Researcher: The target is septicolysin, with this sequence: MKLAEALQERADLNRNIEQLKNRLSSNALVQEGEQPVECPENLKQELDASISRLSYLIARINRTNCQTVVEGQTLTELIAQKDALSLKLHVYRDVVYAGSQISYRARNTEIKIRSAFSVADWQKEIDRMSKELRRLDNRLQESNWKTDLVE

The starting minibinder is: SNDAKYGLNVEAREDEDGRDYIYVKFKDQYAATAISALEQTLPGFRFEKEREGDFIIVRAYEEN

Here is the predicted structure of the unmutated complex.
Amino acid sequence: MKLAEALQERADLNRNIEQLKNRLSSNALVQEGEQPVECPENLKQELDASISRLSYLIARINRTNCQTVVEGQTLTELIAQKDALSLKLHVYRDVVYAGSQISYRARNTEIKIRSAFSVADWQKEIDRMSKELRRLDNRLQESNWKTDLVE
Amino acid sequence: SNDAKYGLNVEAREDEDGRDYIYVKFKDQYAATAISALEQTLPGFRFEKEREGDFIIVRAYEEN
């Protein structure tokens, strides 16, 4: 199977396990002599199988990410770079917003404009990083579809 | 949101002396990336850093 398909199945399993957990919980509080709406033994068997499959996929996805190299870097390294760039971008946006709140108050108190705090320069850098993040994400998605899961 | 992932909180605040600063909070595991980003966005700011459990708090003041 492709790495992209394994990532999608992992996401589906996580969602399905949450649903199974809720259905099992709803069927656990039945009075003696009553039958639950759904058979708890069948729900438990499906949950156990789903967790077993999830454990397998987690291990194999991690192994595949460590072994797959794109332009001299592993997928693990590229994912870490994407996460770091995403954090940097969030910090830039939040700081620009917070700084603009301070600048607005300063104008109301007749305080000078700060030369070190240029919204235009930061917006330009935010745009550059957003494009870089998009390119990196597209390369990761392409690699995920081209890479076979290490089974 | 990625803000929840990082524990990121950024606010404009004012201290007891009426001095404006930027309050920044994030999970300590992201400190290297977050502090680097702050240094790039706030050149010439003085940073007061403190640990609060699993979080880092940074108070950024503009230098005169």

Modeller: All structures and binding effects here are computed, not measured in a laboratory.

Researcher: The first step is p.Tyr6Trp, in the binder's first helix. Tyr6 rests against target Leu87 and hydrogen-bonds to the backbone of Asp83 and Leu87. What happens?

Modeller: The calculation favors it, so it becomes the incumbent, the design that further mutations build on. Trp6 lies against target Ser86, Leu87 and His90. Its broader ring probably outweighs the loss of the tyrosine's hydrogen bonds and of one between binder Asp3 and target His90.

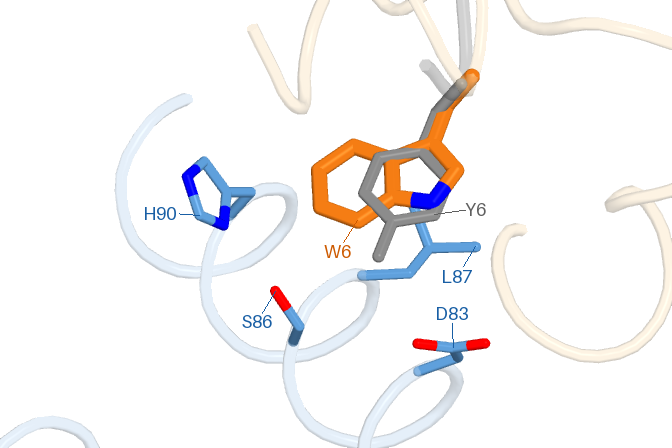
The p.Tyr6Trp site, with the old side chain gray, the new one orange, and target Asp83, Ser86, Leu87 and His90 blue. In every panel, a dashed line is a polar contact in that particular model; the description keeps to bonds found in a majority of the models.

Researcher: What about p.Asp3Trp/p.Ile22Thr/p.Leu42Tyr? Asp3 sits near the target's similarly charged Asp94, Ile22 touches its Ala98, and Leu42 meets its Val95 and Phe117.

Modeller: This is a far poorer predicted binder, with no reliable placement on the target. The three mutations' effects cannot be separated.

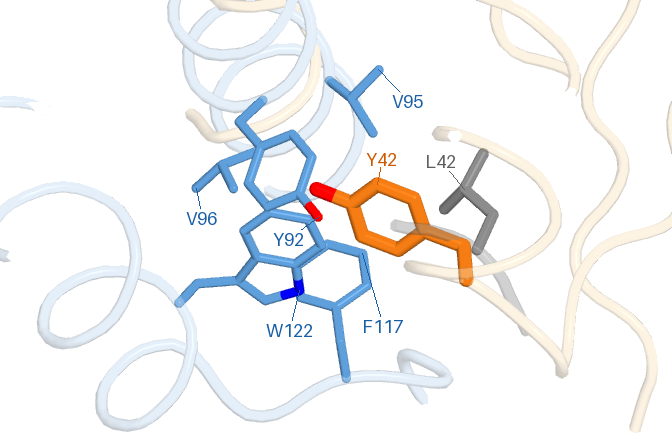
The p.Leu42Tyr mutation, overlaid on the earlier pose near target Val95, Phe117 and Trp122.

Researcher: Ala12, in the binder's first strand, contacts target Ala98 and Ile102. How does p.Ala12Trp fare?

Modeller: It is strongly disfavored by the calculation, and no dependable complex emerges. There is probably too little room for tryptophan between strand and target helix.

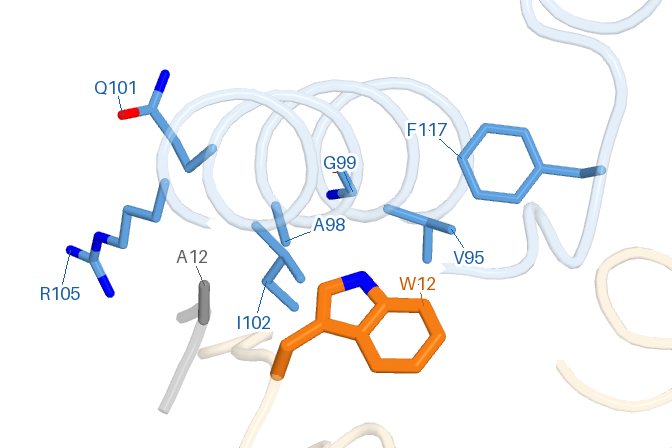
The p.Ala12Trp site beside target Ala98, Gln101 and Ile102.

Researcher: And p.Leu8Phe, where a loop leucine nestles against target His90 and Val91?

Modeller: Affinity is expected to fall sharply. The binding arrangement is uncertain, though a rigid ring may not fit the leucine's space.

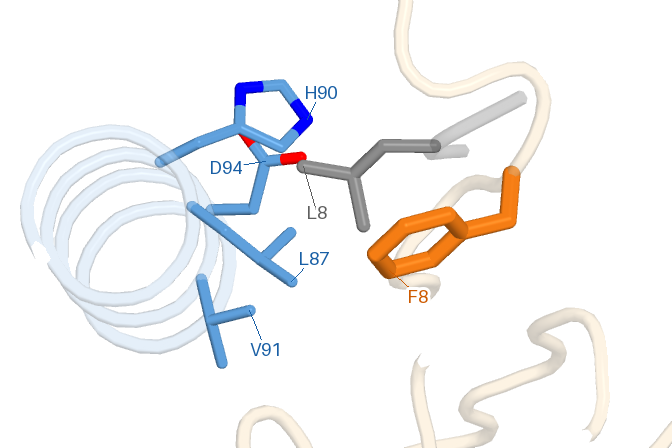
The p.Leu8Phe site with target Leu87, His90, Val91 and Asp94.

Researcher: In the binder's second helix, Thr33 touches target Ala84 and Leu87. What does p.Thr33Val do?

Modeller: Predicted binding is about the same, so threonine stays. Valine keeps both contacts and adds target Lys88. The two side chains have similar shapes, and the hydroxyl seems to matter little.

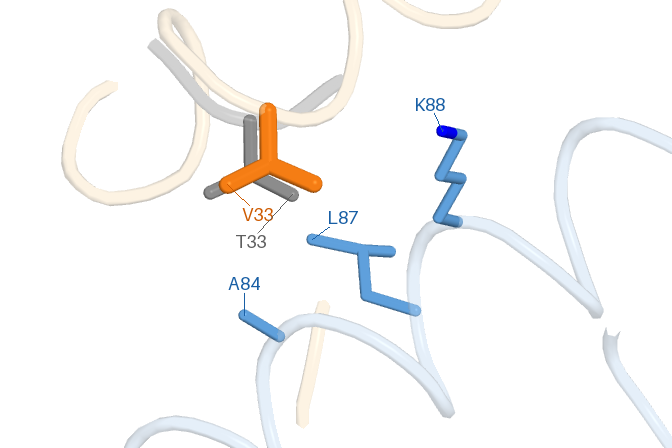
The p.Thr33Val site with target Ala84, Leu87 and Lys88.

Researcher: Next is p.Asn2Tyr/p.Ala34Phe/p.Gln40Trp. Asn2 contacts the target's His90, Ala34 grazes its Leu87 and Val91, and Gln40 hydrogen-bonds to its Lys88 and Tyr92.

Modeller: The calculation heavily disfavors this set and yields no trustworthy pose. Three added aromatic side chains may crowd the interface, but none can be blamed alone.

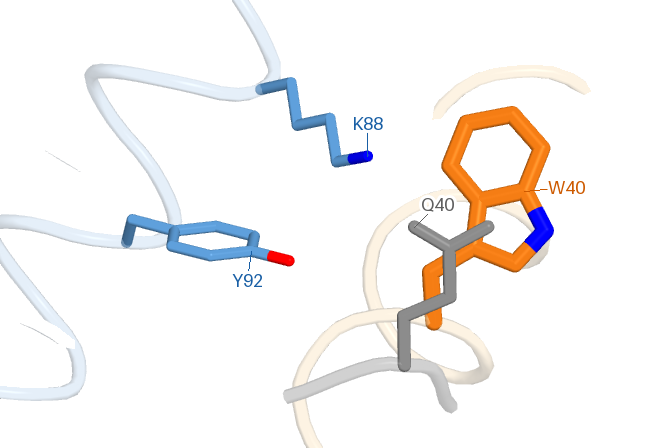
The p.Gln40Trp site with target Lys88 and Tyr92.

Researcher: Binder Thr41, in the second helix, leans on target Val95. What comes of p.Thr41Tyr?

Modeller: A much poorer predicted binder, whose position on the target is unresolved. The bulky, stiff ring may be hard to accommodate.

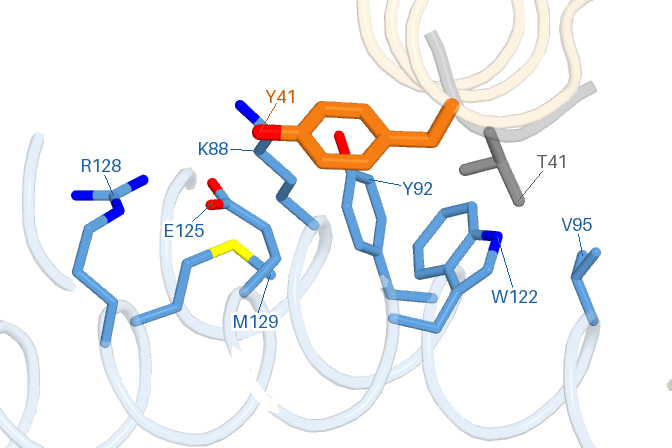
The p.Thr41Tyr mutation, overlaid on the earlier pose near target Tyr92, Val95 and Trp122.

Researcher: And p.Thr41Met, replacing that same threonine against target Val95?

Modeller: That is expected to enhance affinity and joins Trp6 in the incumbent. Met41 reaches target Tyr92 and Trp122 as well as Val95. A flexible nonpolar chain can probably settle among them where tyrosine cannot.

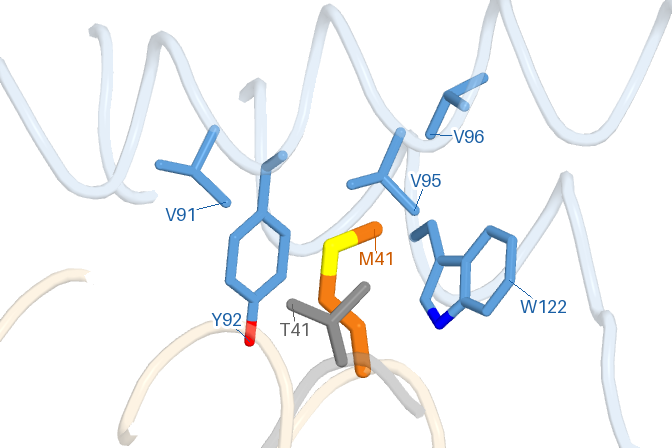
The p.Thr41Met site with target Tyr92, Val95 and Trp122.

Researcher: Now p.Ala34Val/p.Gln40Glu/p.Glu62Val. Ala34 only brushes the target's Leu87 and Val91, Gln40 hydrogen-bonds to its Lys88 and Tyr92, and Glu62, in the binder's fourth strand, lies against target Arg114.

Modeller: This is a better predicted binder, and all three mutations enter the incumbent. Val34 fits against target Leu87 and Val91. Glu40 forms a salt bridge with target Lys88 while still bonding to Tyr92, and Val62 meets target Ile113, Ala116 and Phe117.

Elsewhere, binder Thr33 trades target Ala84 for Lys88, and Asn64 gains a backbone hydrogen bond with target Lys112. Binder Leu38 and Leu42 loosen from target Val91 and Val95, respectively. Nonpolar fit and charge pairing may both help, but no mutation is isolated.

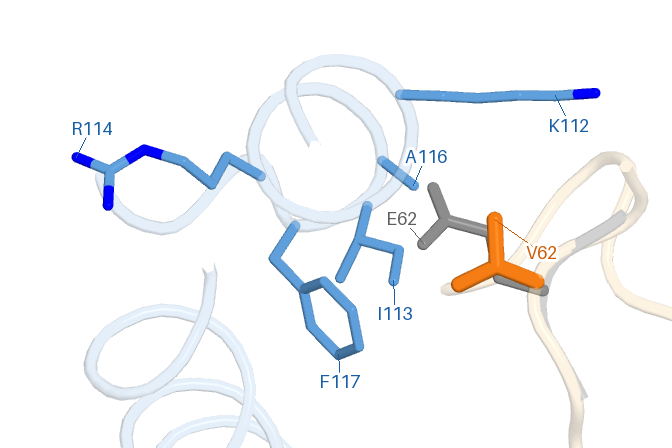
The p.Glu62Val site with target Ile113, Arg114, Ala116 and Phe117.

Researcher: Glu63, in the binder's tail, has a backbone hydrogen bond with target Lys112. What follows from p.Glu63Arg?

Modeller: The calculation is essentially indifferent, and the incumbent stands. Arg63 loses that bond and puts positive charge near the lysine, suggesting this pairing contributes little.

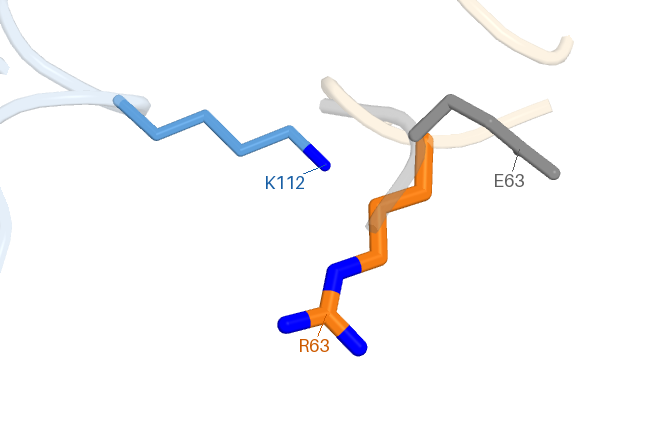
The p.Glu63Arg site with target Lys112.

Researcher: And p.Glu63Gln, starting from the same backbone bond?

Modeller: Expected affinity hardly moves, so Glu63 stays. Glutamine preserves the bond, which presumably needs no charged side chain.

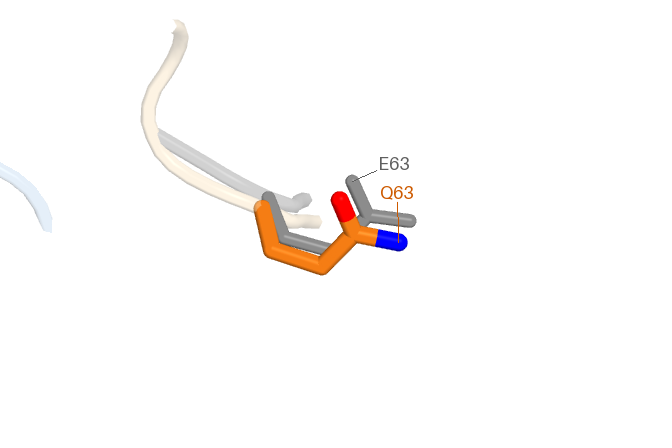
The p.Glu63Gln site, with no target residue near enough to draw.

Researcher: Binder Asn64 also has a backbone hydrogen bond with target Lys112. How does p.Asn64Gln compare?

Modeller: It is predicted to bind about equally and is not kept. Gln64 makes no lasting target contact, so the terminal bond appears dispensable.

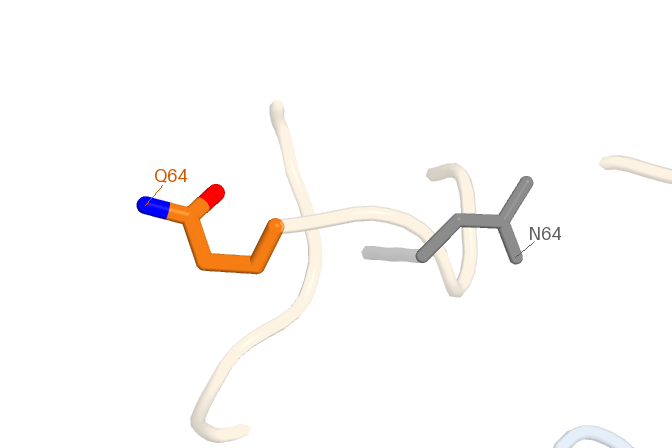
The p.Asn64Gln site, with the old binder overlaid on the new pose and no target residue near enough to draw.

Researcher: What about p.Asn64His, at that same contact with target Lys112?

Modeller: Predicted affinity is again level, and Asn64 remains. Histidine merely skims the lysine, consistent with a loosely engaged tail.

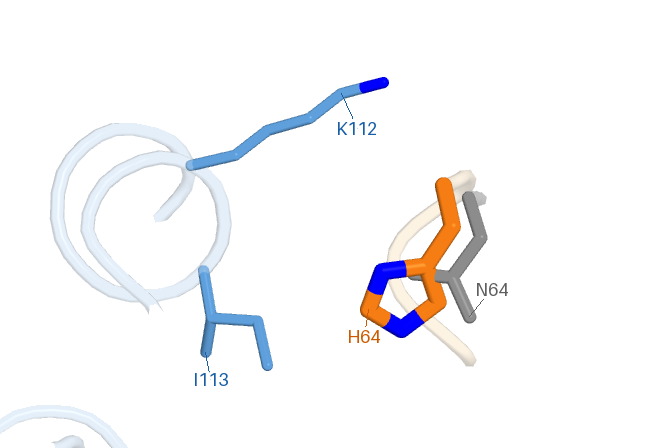
The p.Asn64His site with target Lys112 and Ile113.

Researcher: The next step is p.Asp20Trp/p.Ile22Met/p.Met41Leu. In the binder's second strand, Asp20 touches target Ile102 and forms a salt bridge with Arg105, while Ile22 meets target Phe117. Met41 contacts target Tyr92, Val95 and Trp122, with a backbone hydrogen bond to that tryptophan.

Modeller: The combination is disfavored by the calculation. Trp20 spreads over target Ile102, Arg105, Ala106 and Ile113, Met22 adds target Val95 and Ala98, and Leu41 keeps methionine's partners. Binder Leu38 and Leu42 gain contacts too. However, the salt bridge disappears, Val62 leaves target Ala116 and Phe117, and Thr33 leaves target Lys88. These losses may outweigh the gains, though the responsible mutation is unclear.

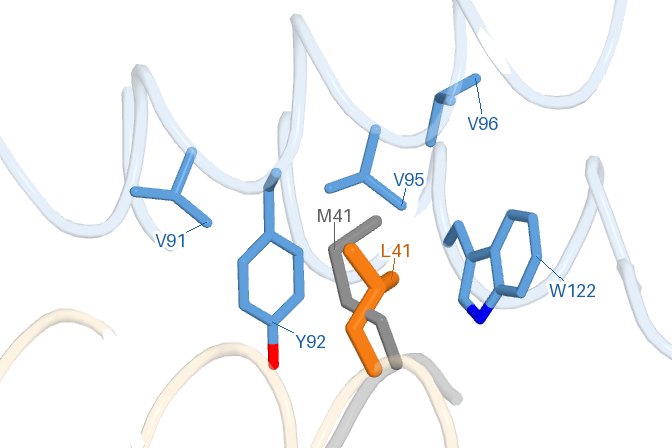
The p.Met41Leu site with target Tyr92, Val95 and Trp122.

Researcher: Val10, in the binder's first strand, sits against target Asp94 and Val95. What does p.Val10Tyr do?

Modeller: It is expected to reduce affinity greatly. Tyr10 keeps both partners and, along with binder Leu38, gains target Val91. But binder Leu8 loses target His90, and Ile22 and Phe45 lose target Phe117. The larger ring may push neighboring parts of the binder out of place.

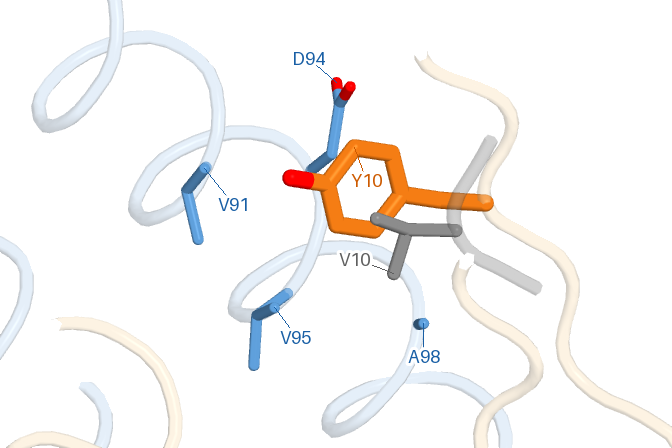
The p.Val10Tyr site with target Val91, Asp94 and Val95.

Researcher: Consider p.Asp20Gly/p.Leu38Phe/p.Phe45Trp. Asp20 engages target Ile102 and Arg105, helical Leu38 scarcely reaches target Val91 and Val95, and third-strand Phe45 rests on target Ala116 and Phe117.

Modeller: This is a poorer predicted binder. Phe38 engages both valines, but Gly20 has no salt bridge and just brushes target Ile102, while Trp45 retains only slight contact with target Ala116. Binder Ile22 and Leu42 switch partners, and Val62 loses target Ala116. Lost charge pairing and disturbed packing could each contribute.

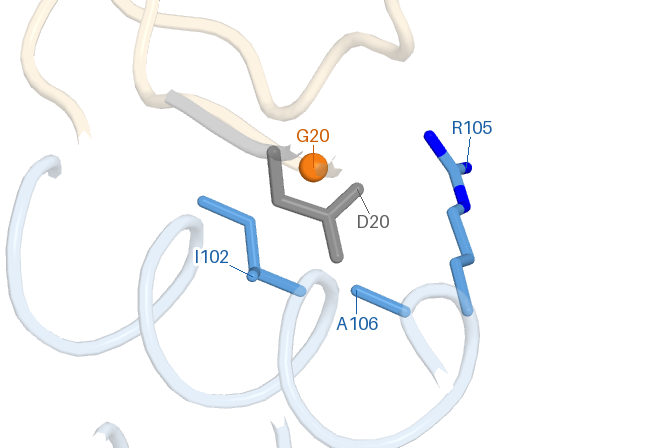
The p.Asp20Gly site with target Ile102, Arg105 and Ala106.

Researcher: What of p.Ile22Val, shortening the strand residue that touches target Phe117?

Modeller: The calculation has no clear preference, so Ile22 stays. Valine still reaches the phenylalanine, which may be why the missing carbon matters little.

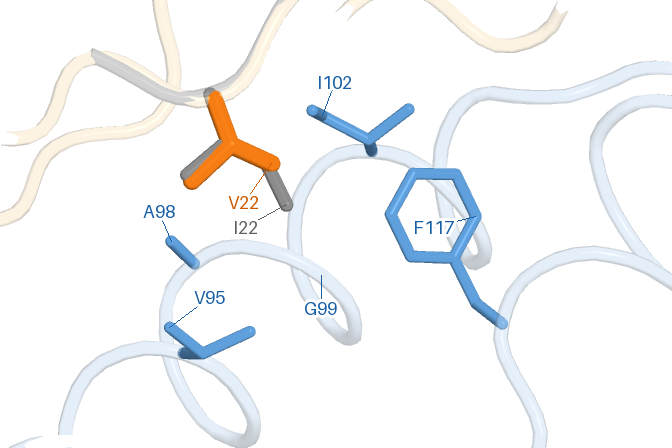
The p.Ile22Val site with target Val95, Ala98 and Phe117.

Researcher: How does p.Leu8Phe fare in the present incumbent, where Leu8 still meets target His90 and Val91?

Modeller: It is strongly disfavored by the calculation. Phe8 keeps those partners and adds target Asp94, and binder Asp3 and Leu42 gain contacts. Yet binder Ile22 and Val62 lose target Phe117, and Val62 also loses Ala116. The ring may shift how the binder sits, consistent with its earlier poor showing.

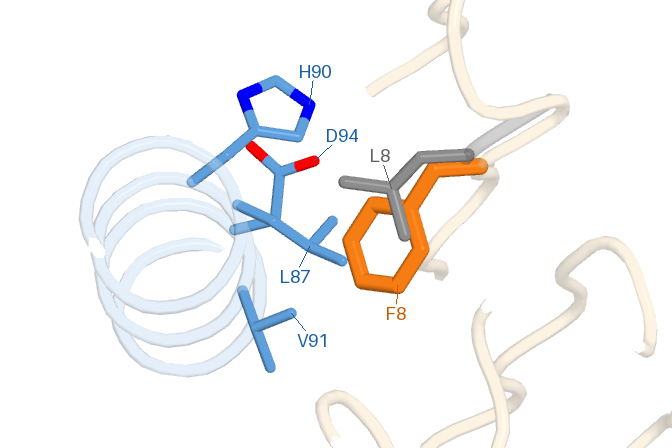
The p.Leu8Phe site beside target His90, Val91 and Asp94.

Researcher: Which design is best overall?

Modeller: The one carrying p.Tyr6Trp/p.Ala34Val/p.Gln40Glu/p.Thr41Met/p.Glu62Val. It is a far better predicted binder than the start, with a confidently modelled interface.

Its sequence is: SNDAKWGLNVEAREDEDGRDYIYVKFKDQYAATVISALEEMLPGFRFEKEREGDFIIVRAYVEN

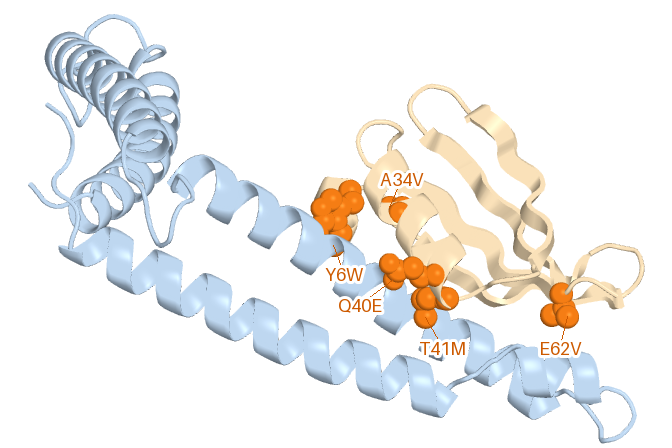
The whole final complex, with the target pale blue, the binder pale orange and side chains that differ from the start as orange spheres.

Researcher: What does this target want from a binder?

Modeller: The predictions favor closely fitted nonpolar side chains along the target helix from Leu87 to Ile102. On the binder, that means a broad tryptophan at position 6, leucine at 8, compact valine and alanine at 10 and 12, and flexible methionine at 41, reaching target Tyr92 and Trp122.

Binder Val34, Glu40 and Val62 are favored as a group. They supply a snug contact with target Leu87 and Val91, a negative charge for Lys88, and nonpolar cover near Phe117. Binder Asp20, paired with target Arg105, and binder Phe45 seem worth keeping, though that evidence comes only from combined mutations.

The substitutions at 33, 63 and 64, and valine at 22, make little predicted difference. The predictions argue against phenylalanine at 8, tyrosine at 10 or 41, and tryptophan at 12, and more tentatively against bulk that adds local contacts while loosening the binder's hold around target Phe117.